User: How does this nanobody sit on its target, a SnoaL-like domain-containing protein from the Bacteroidota/Chlorobiota group?

Target: MNLPKVVADLVEAQNRFDSVAYANCFSETALVFDEGKTHHGRKEIEHWIADSNERYKATMKPVGFEEKETESLLKAETSGNFEGSPIVLTYHLEIVDELIQSLKITG

Nanobody: EVQLVESGGGLVQPGGSLTLSCAASGFTGPIDLMAWYRQAPGKKRELVAYITDDGKTDYMKSVKGRFTISRDNAKNSVYLQMNSLRAEDTAVYYCAAVEKGENDLYWGQGTLVTVSS

The two are predicted to dock like this:
Amino acid sequence: MNLPKVVADLVEAQNRFDSVAYANCFSETALVFDEGKTHHGRKEIEHWIADSNERYKATMKPVGFEEKETESLLKAETSGNFEGSPIVLTYHLEIVDELIQSLKITG
Amino acid sequence: EVQLVESGGGLVQPGGSLTLSCAASGFTGPIDLMAWYRQAPGKKRELVAYITDDGKTDYMKSVKGRFTISRDNAKNSVYLQMNSLRAEDTAVYYCAAVEKGENDLYWGQGTLVTVSS
Repeated sequence: MNLPKVVADLVEAQNRFDSVAYANCFSETALVFDEGKTHHGRKEIEHWIADSNERYKATMKPVGFEEKETESLLKAETSGNFEGSPIVLTYHLEIVDELIQSLKITG
Repeated sequence: EVQLVESGGGLVQPGGSLTLSCAASGFTGPIDLMAWYRQAPGKKRELVAYITDDGKTDYMKSVKGRFTISRDNAKNSVYLQMNSLRAEDTAVYYCAAVEKGENDLYWGQGTLVTVSS
């Protein structure tokens, strides 16, 4: 599967639970929409993913990738410490200048 | 039905100013974040600025110091004051908002800003 570099880097950072590397895939003003909350900017995103990593230890296996006009869709089988694991999640990504500007995760 | 309606776009000379407005209606709960995005011809849509319900703001680097985002929570409205406009600011500007407890951004239809001499 051919992923844009920033998407491949995001998956690798998630699978190593590297919250700093994960946050560095995002632009400085990026937005993450997850679980009814909005995390804005790299510092909040780093804290969000660090807490998520400690809580769930989630890993991703990409199973599909599609680039659309206004967003990219990554489908990944996500395994971790949560009920219903593993589950295929959809990562809705807006990528500008090789950085992620926004991310929404849906099931 | 949630609606976001932008206004204030138009043709302006380099160095000029415009104020964009966006009125939100149809939200059943409080709006967490409101934002302005823009899409120039041949480019992907990019986040210009956002403002949270408690007034925290941030801006893309190329507009910092020239653009100011503000919001009126009582009117569910967000504004973008654009000063010192440049040709590269030419784009369709979109209002966006997310409700507290939700993950989906709602989008307006866009308003065109053209900066040309």

Advisor: All structures and outcomes here are predicted, not measured. Numbering is sequential along each chain.

Binder Leu33, Leu47 and Tyr50 together cover target Thr29, Leu31 and His40. CDR3 gathers around target Phe33, while the framework reaches target Glu94, Val96 and Gln101.

User: What happens with binder aspartate 32 to glutamate, tyrosine 50 to phenylalanine and aspartate 58 to asparagine?

Advisor: This mutant ranks higher and becomes the template, the design that further replacements build on. In CDR1, the longer Glu32 hydrogen-bonds to target His40 instead of Thr38. In CDR2, Phe50 keeps tyrosine's packing and adds target Gly41, while Asn58 gains a hydrogen bond to the target's Glu28 backbone. No replacement can be credited alone.

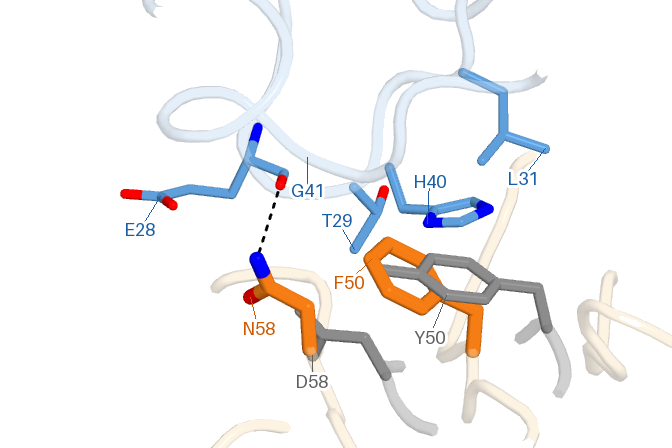
Tyrosine 50 to phenylalanine and aspartate 58 to asparagine, old side chains gray and new orange, with target Glu28, Leu31 and His40 in blue. Throughout, dashed lines are the polar contacts of just the one model drawn; only those that persist from model to model count as bonds in the text.

User: Lysine 56 to asparagine, with asparagine 103 to aspartate?

Advisor: The predicted effect is positive, and both join the template. Binder position 56 gives up its bonds to target His40 and Glu44. Position 103 stays against target Phe33 but loses a hydrogen bond to Gly36. These losses do not explain the gain.

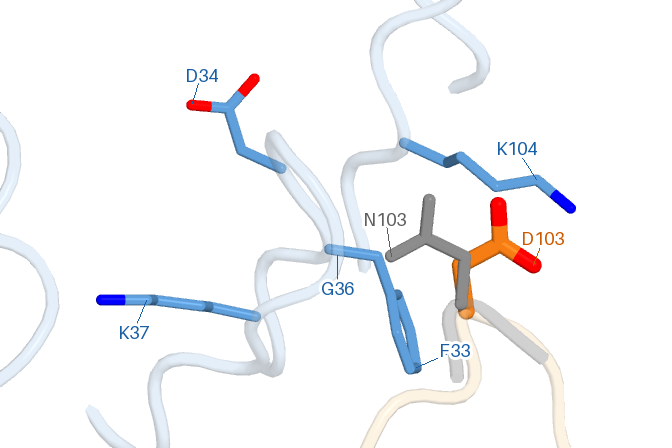
Asparagine 103 to aspartate, near target Phe33, Gly36 and Lys104.

User: Valine 98 to threonine, plus aspartate 104 to asparagine?

Advisor: It ranks far lower, so the template stays. In CDR3, Val98 rests against target Phe33, whereas Thr98 only grazes Thr38. Binder position 104 makes little contact either way. A hydroxyl may suit the aromatic patch poorly, though the pair cannot be separated.

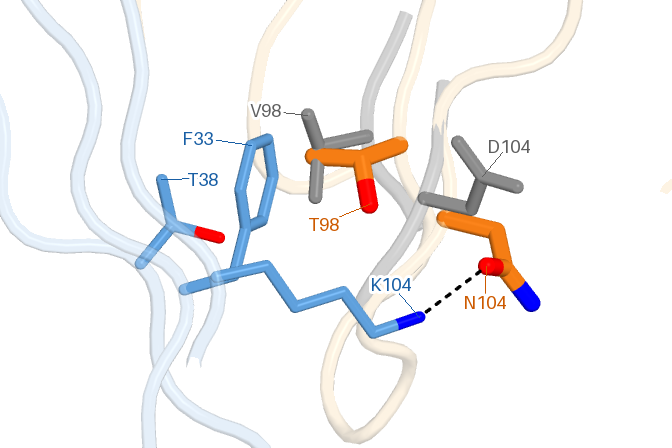
Valine 98 to threonine and aspartate 104 to asparagine, near target Phe33, Thr38 and Lys104.

User: Phenylalanine 50 to histidine, with valine 98 to methionine?

Advisor: The predicted effect is strongly negative. The original residues cover target Leu31 and Phe33 respectively, so both hydrophobic patches may be disturbed. No reliable pose emerges to show the new contacts.

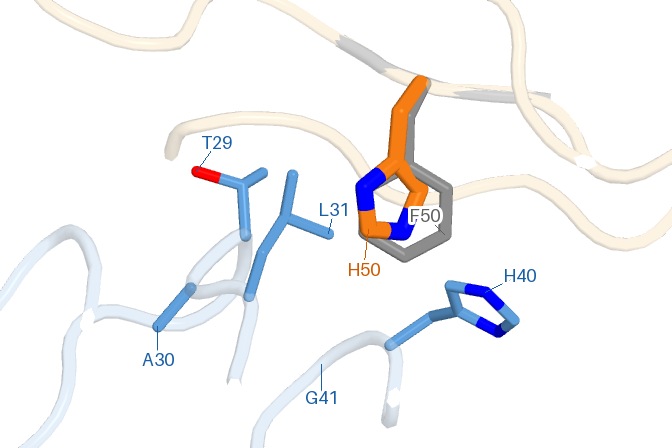
Phenylalanine 50 to histidine, overlaid on the template's pose near target Leu31 and His40.

User: Tyrosine 59 to leucine, valine 98 to tyrosine and aspartate 104 to methionine?

Advisor: This ranks far lower, and its placement is uncertain. Binder Tyr59 and Asp104 are peripheral in the template. A tyrosine at 98 might crowd target Phe33.

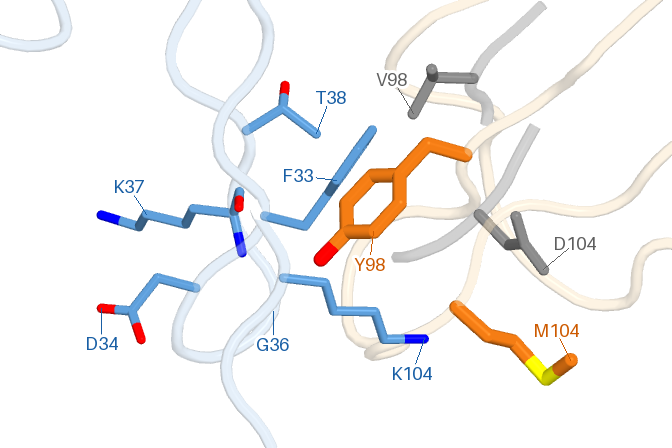
Valine 98 to tyrosine and aspartate 104 to methionine, near target Phe33 and Lys104.

User: Tyrosine 59 to tryptophan, with aspartate 103 to leucine?

Advisor: The mutant ranks much lower. Binder Tyr59 only brushes target Glu28 and Thr29, while Asp103 lies against target Phe33. Both replacements add hydrophobic bulk, but without a dependable pose the cause stays open.

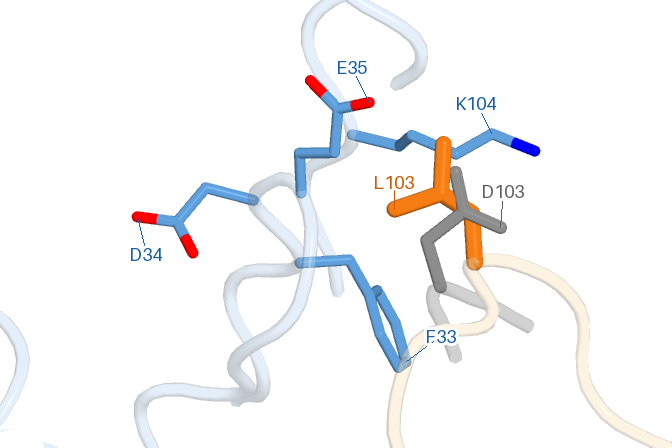
Aspartate 103 to leucine, near target Phe33 and Lys104.

User: Glutamate 32 to asparagine, with valine 98 to threonine?

Advisor: The predicted effect is large and negative, with no trustworthy pose. The shorter Asn32 may miss glutamate's hydrogen bond to target His40, and Thr98 may weaken the packing against target Phe33.

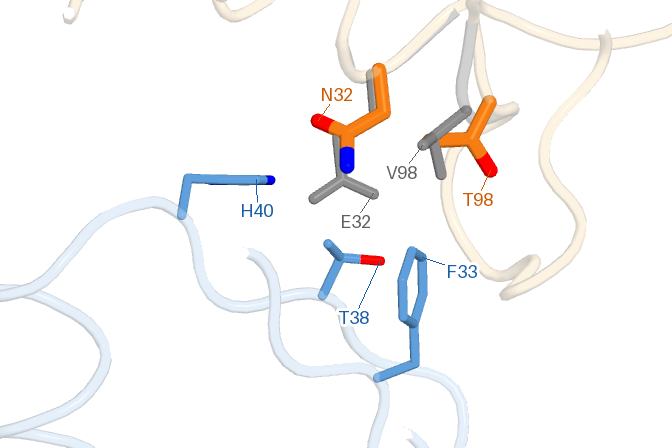
Glutamate 32 to asparagine and valine 98 to threonine, overlaid on the template's pose near target Phe33 and His40.

User: Valine 98 to glutamate, with aspartate 103 to arginine?

Advisor: It ranks far lower and cannot be placed reliably. Both original residues touch target Phe33. Burying a charge at 98 could be costly, as could putting arginine near target Lys104.

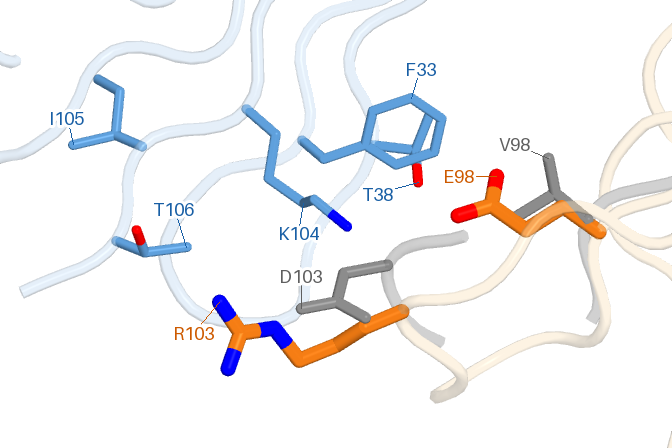
Valine 98 to glutamate and aspartate 103 to arginine, overlaid on the template's pose near target Phe33 and Lys104.

User: Glutamate 32 to serine, phenylalanine 50 to lysine and asparagine 58 to valine?

Advisor: Together they have a strongly negative predicted effect. The pose is unresolved, but they plausibly sacrifice hydrogen bonds to target His40 and Glu28 and put a charge where a ring covers target Leu31.

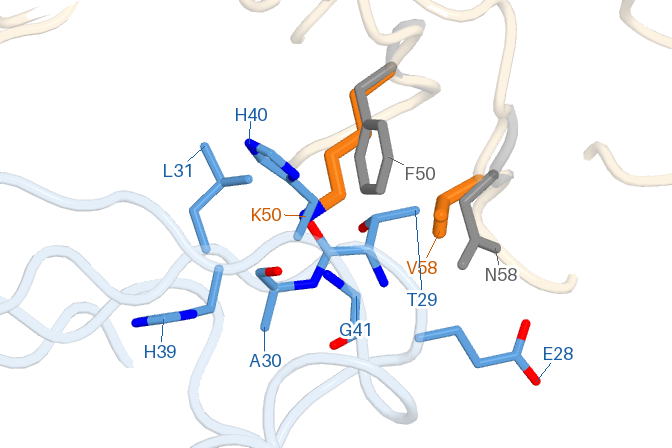
Phenylalanine 50 to lysine and asparagine 58 to valine, overlaid on the template's pose near target Glu28, Leu31 and His40.

User: What about asparagine 56 to lysine alone?

Advisor: That ranks lower. Asn56 has no stable contact, while Lys56 regains a salt bridge to target Glu44 and a hydrogen bond to the His40 backbone. However, binder Leu47 loses its backbone bond to target Thr29, and Phe50 its contact with target Gly41. Lysine's bonds may come at the expense of the neighbouring fit.

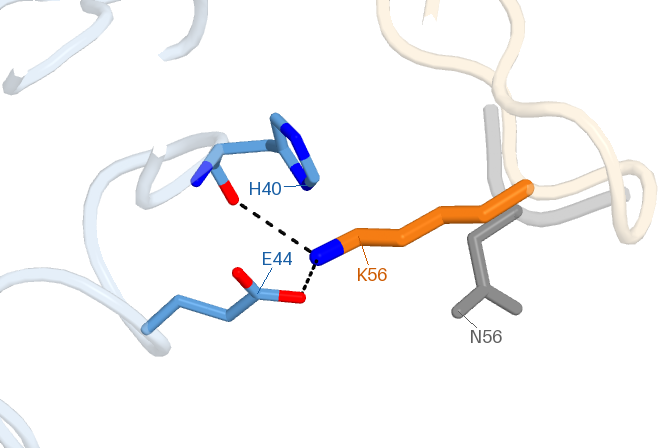
Asparagine 56 to lysine, near target His40 and Glu44.

User: Phenylalanine 50 to methionine, with glutamate 102 to methionine?

Advisor: This mutant ranks far lower, its pose uncertain. Binder Glu102 only skims target Phe33 and Thr38, whereas Phe50 spreads over target Thr29, Leu31, His40 and Gly41. A flexible chain may substitute poorly for that flat ring.

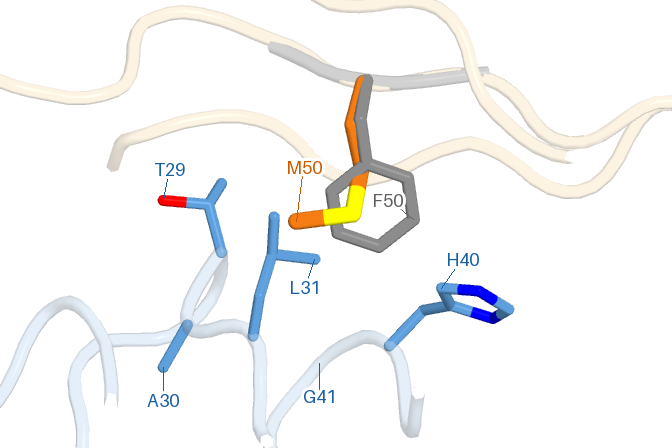
Phenylalanine 50 to methionine, overlaid on the template's pose near target Leu31 and His40.

User: Leucine 105 to asparagine?

Advisor: The predicted effect is strongly negative, leaving no reliable pose. Binder Leu105 touches target Leu31 and Phe33 only lightly, so contacts hardly explain the size. It may support CDR3's shape.

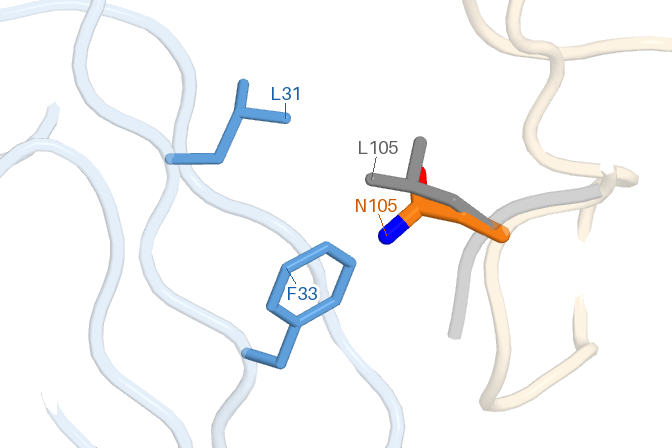
Leucine 105 to asparagine, overlaid on the template's pose near target Leu31 and Phe33.

User: Valine 98 to leucine?

Advisor: It ranks far higher and becomes the template. Leu98 keeps valine's contact with target Phe33 and also reaches Thr38, while binder Asp104 regains a salt bridge to target Lys104. The extra carbon probably fills space that valine leaves empty.

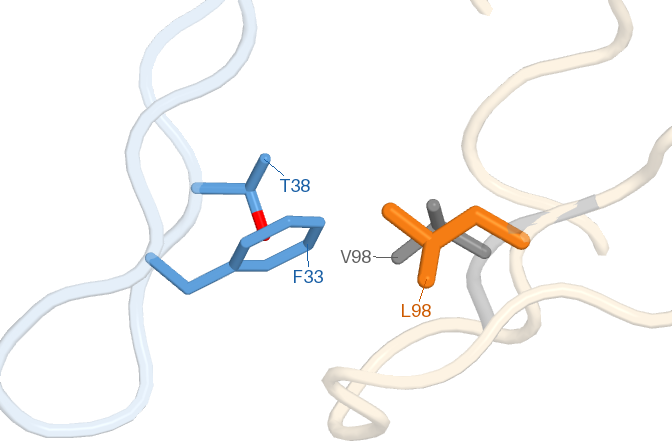
Valine 98 to leucine, near target Phe33 and Thr38.

User: Leucine 98 to isoleucine?

Advisor: The predicted effect is negative, so leucine stays. Ile98 still meets target Phe33 but loses Thr38, and binder Asp104 loses its salt bridge. As the side chains are isomers, the branch point seems to matter.

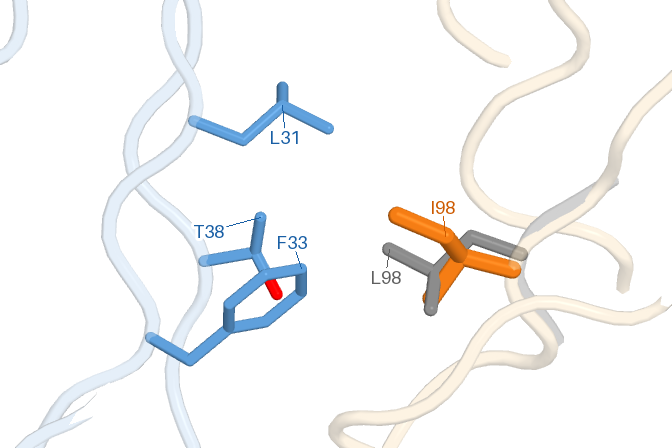
Leucine 98 to isoleucine, near target Leu31, Phe33 and Thr38.

User: Asparagine 56 to isoleucine, tyrosine 59 to arginine and aspartate 104 to proline?

Advisor: This ranks much lower, without a settled pose. Binder Asn56 and Tyr59 make only glancing contacts. Proline cannot keep aspartate's salt bridge to target Lys104 and may distort CDR3.

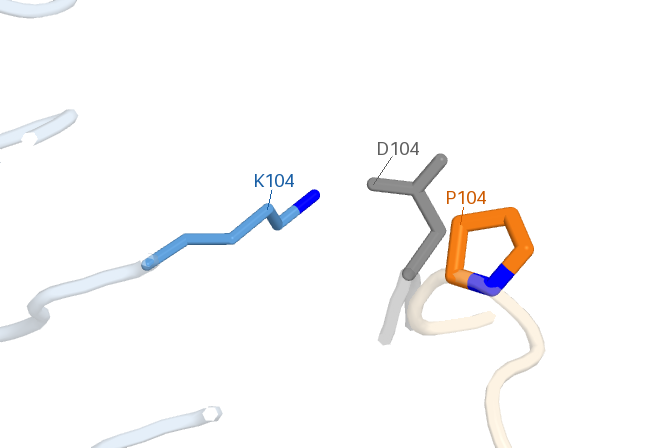
Aspartate 104 to proline, overlaid on the template's pose near target Lys104.

User: Glutamate 32 to aspartate, leucine 98 to valine and aspartate 103 to valine?

Advisor: The predicted effect is sharply negative, and the new contacts are uncertain. The side chains facing target His40 and Thr38 shorten, and binder position 103 loses the charge that pairs with target Lys104 in this template. Each could contribute.

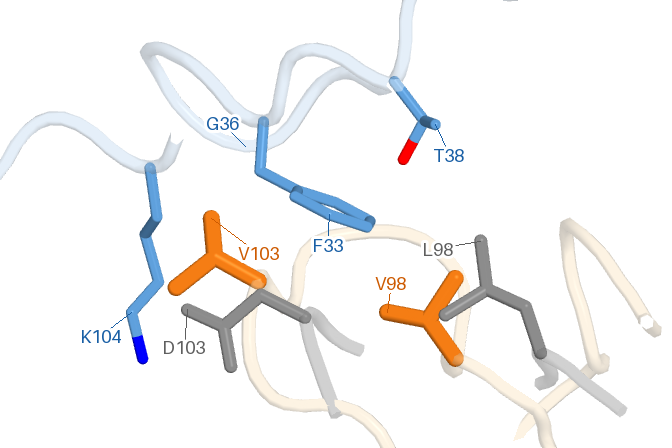
Leucine 98 to valine and aspartate 103 to valine, near target Phe33, Thr38 and Lys104.

User: Glutamate 32 to aspartate, with tyrosine 59 to leucine?

Advisor: It ranks lower. Binder Asp32 keeps the hydrogen bond to target His40 but loses glutamate's packing there, and binder Leu33 trades target His40 for Leu31. Position 59 remains marginal. Thinner coverage of His40 may be responsible.

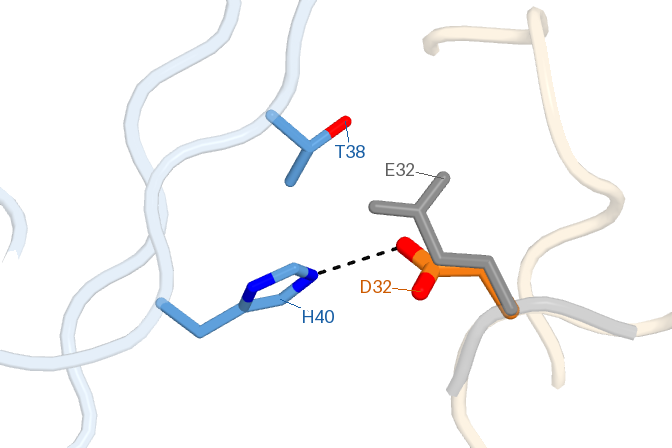
Glutamate 32 to aspartate, near target Thr38 and His40.

User: Which design ranks highest overall?

Advisor: The template carrying Glu32, Phe50, Asn56, Asn58, Leu98 and Asp103. It ranks far higher than the start, with a confidently predicted interface.

Sequence: EVQLVESGGGLVQPGGSLTLSCAASGFTGPIELMAWYRQAPGKKRELVAFITDDGNTNYMKSVKGRFTISRDNAKNSVYLQMNSLRAEDTAVYYCAALEKGEDDLYWGQGTLVTVSS

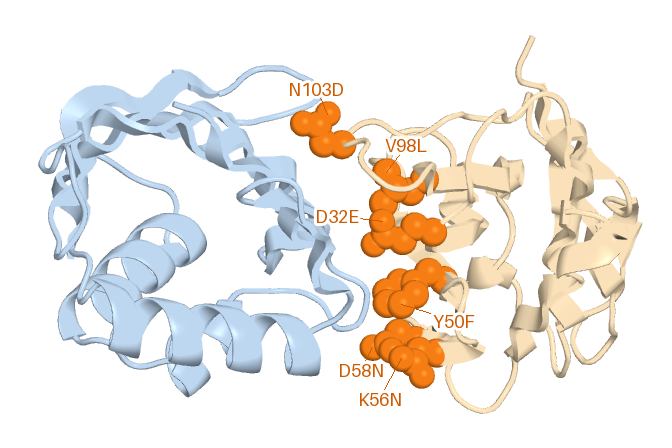
The whole complex, target pale blue and binder pale orange, with side chains that differ from the start as orange spheres.

User: What does this target want from a binder?

Advisor: The predictions favor two hydrophobic patches edged by polar contacts. At target Phe33 and Thr38, the clearest preference is for binder Leu98 over valine or isoleucine, with Leu105 retained nearby. Over target Thr29 and Leu31, they favor binder Phe50 beside framework Leu47.

Around these, they favor binder Glu32 against target His40, Asn58 at the target's Glu28 backbone, and aspartates at 103 and 104 facing target Lys104. Those preferences, like Phe50's, rest on combined replacements. The predictions argue against lysine at 56, asparagine at 105 and, less certainly, polar or oversized side chains at 98.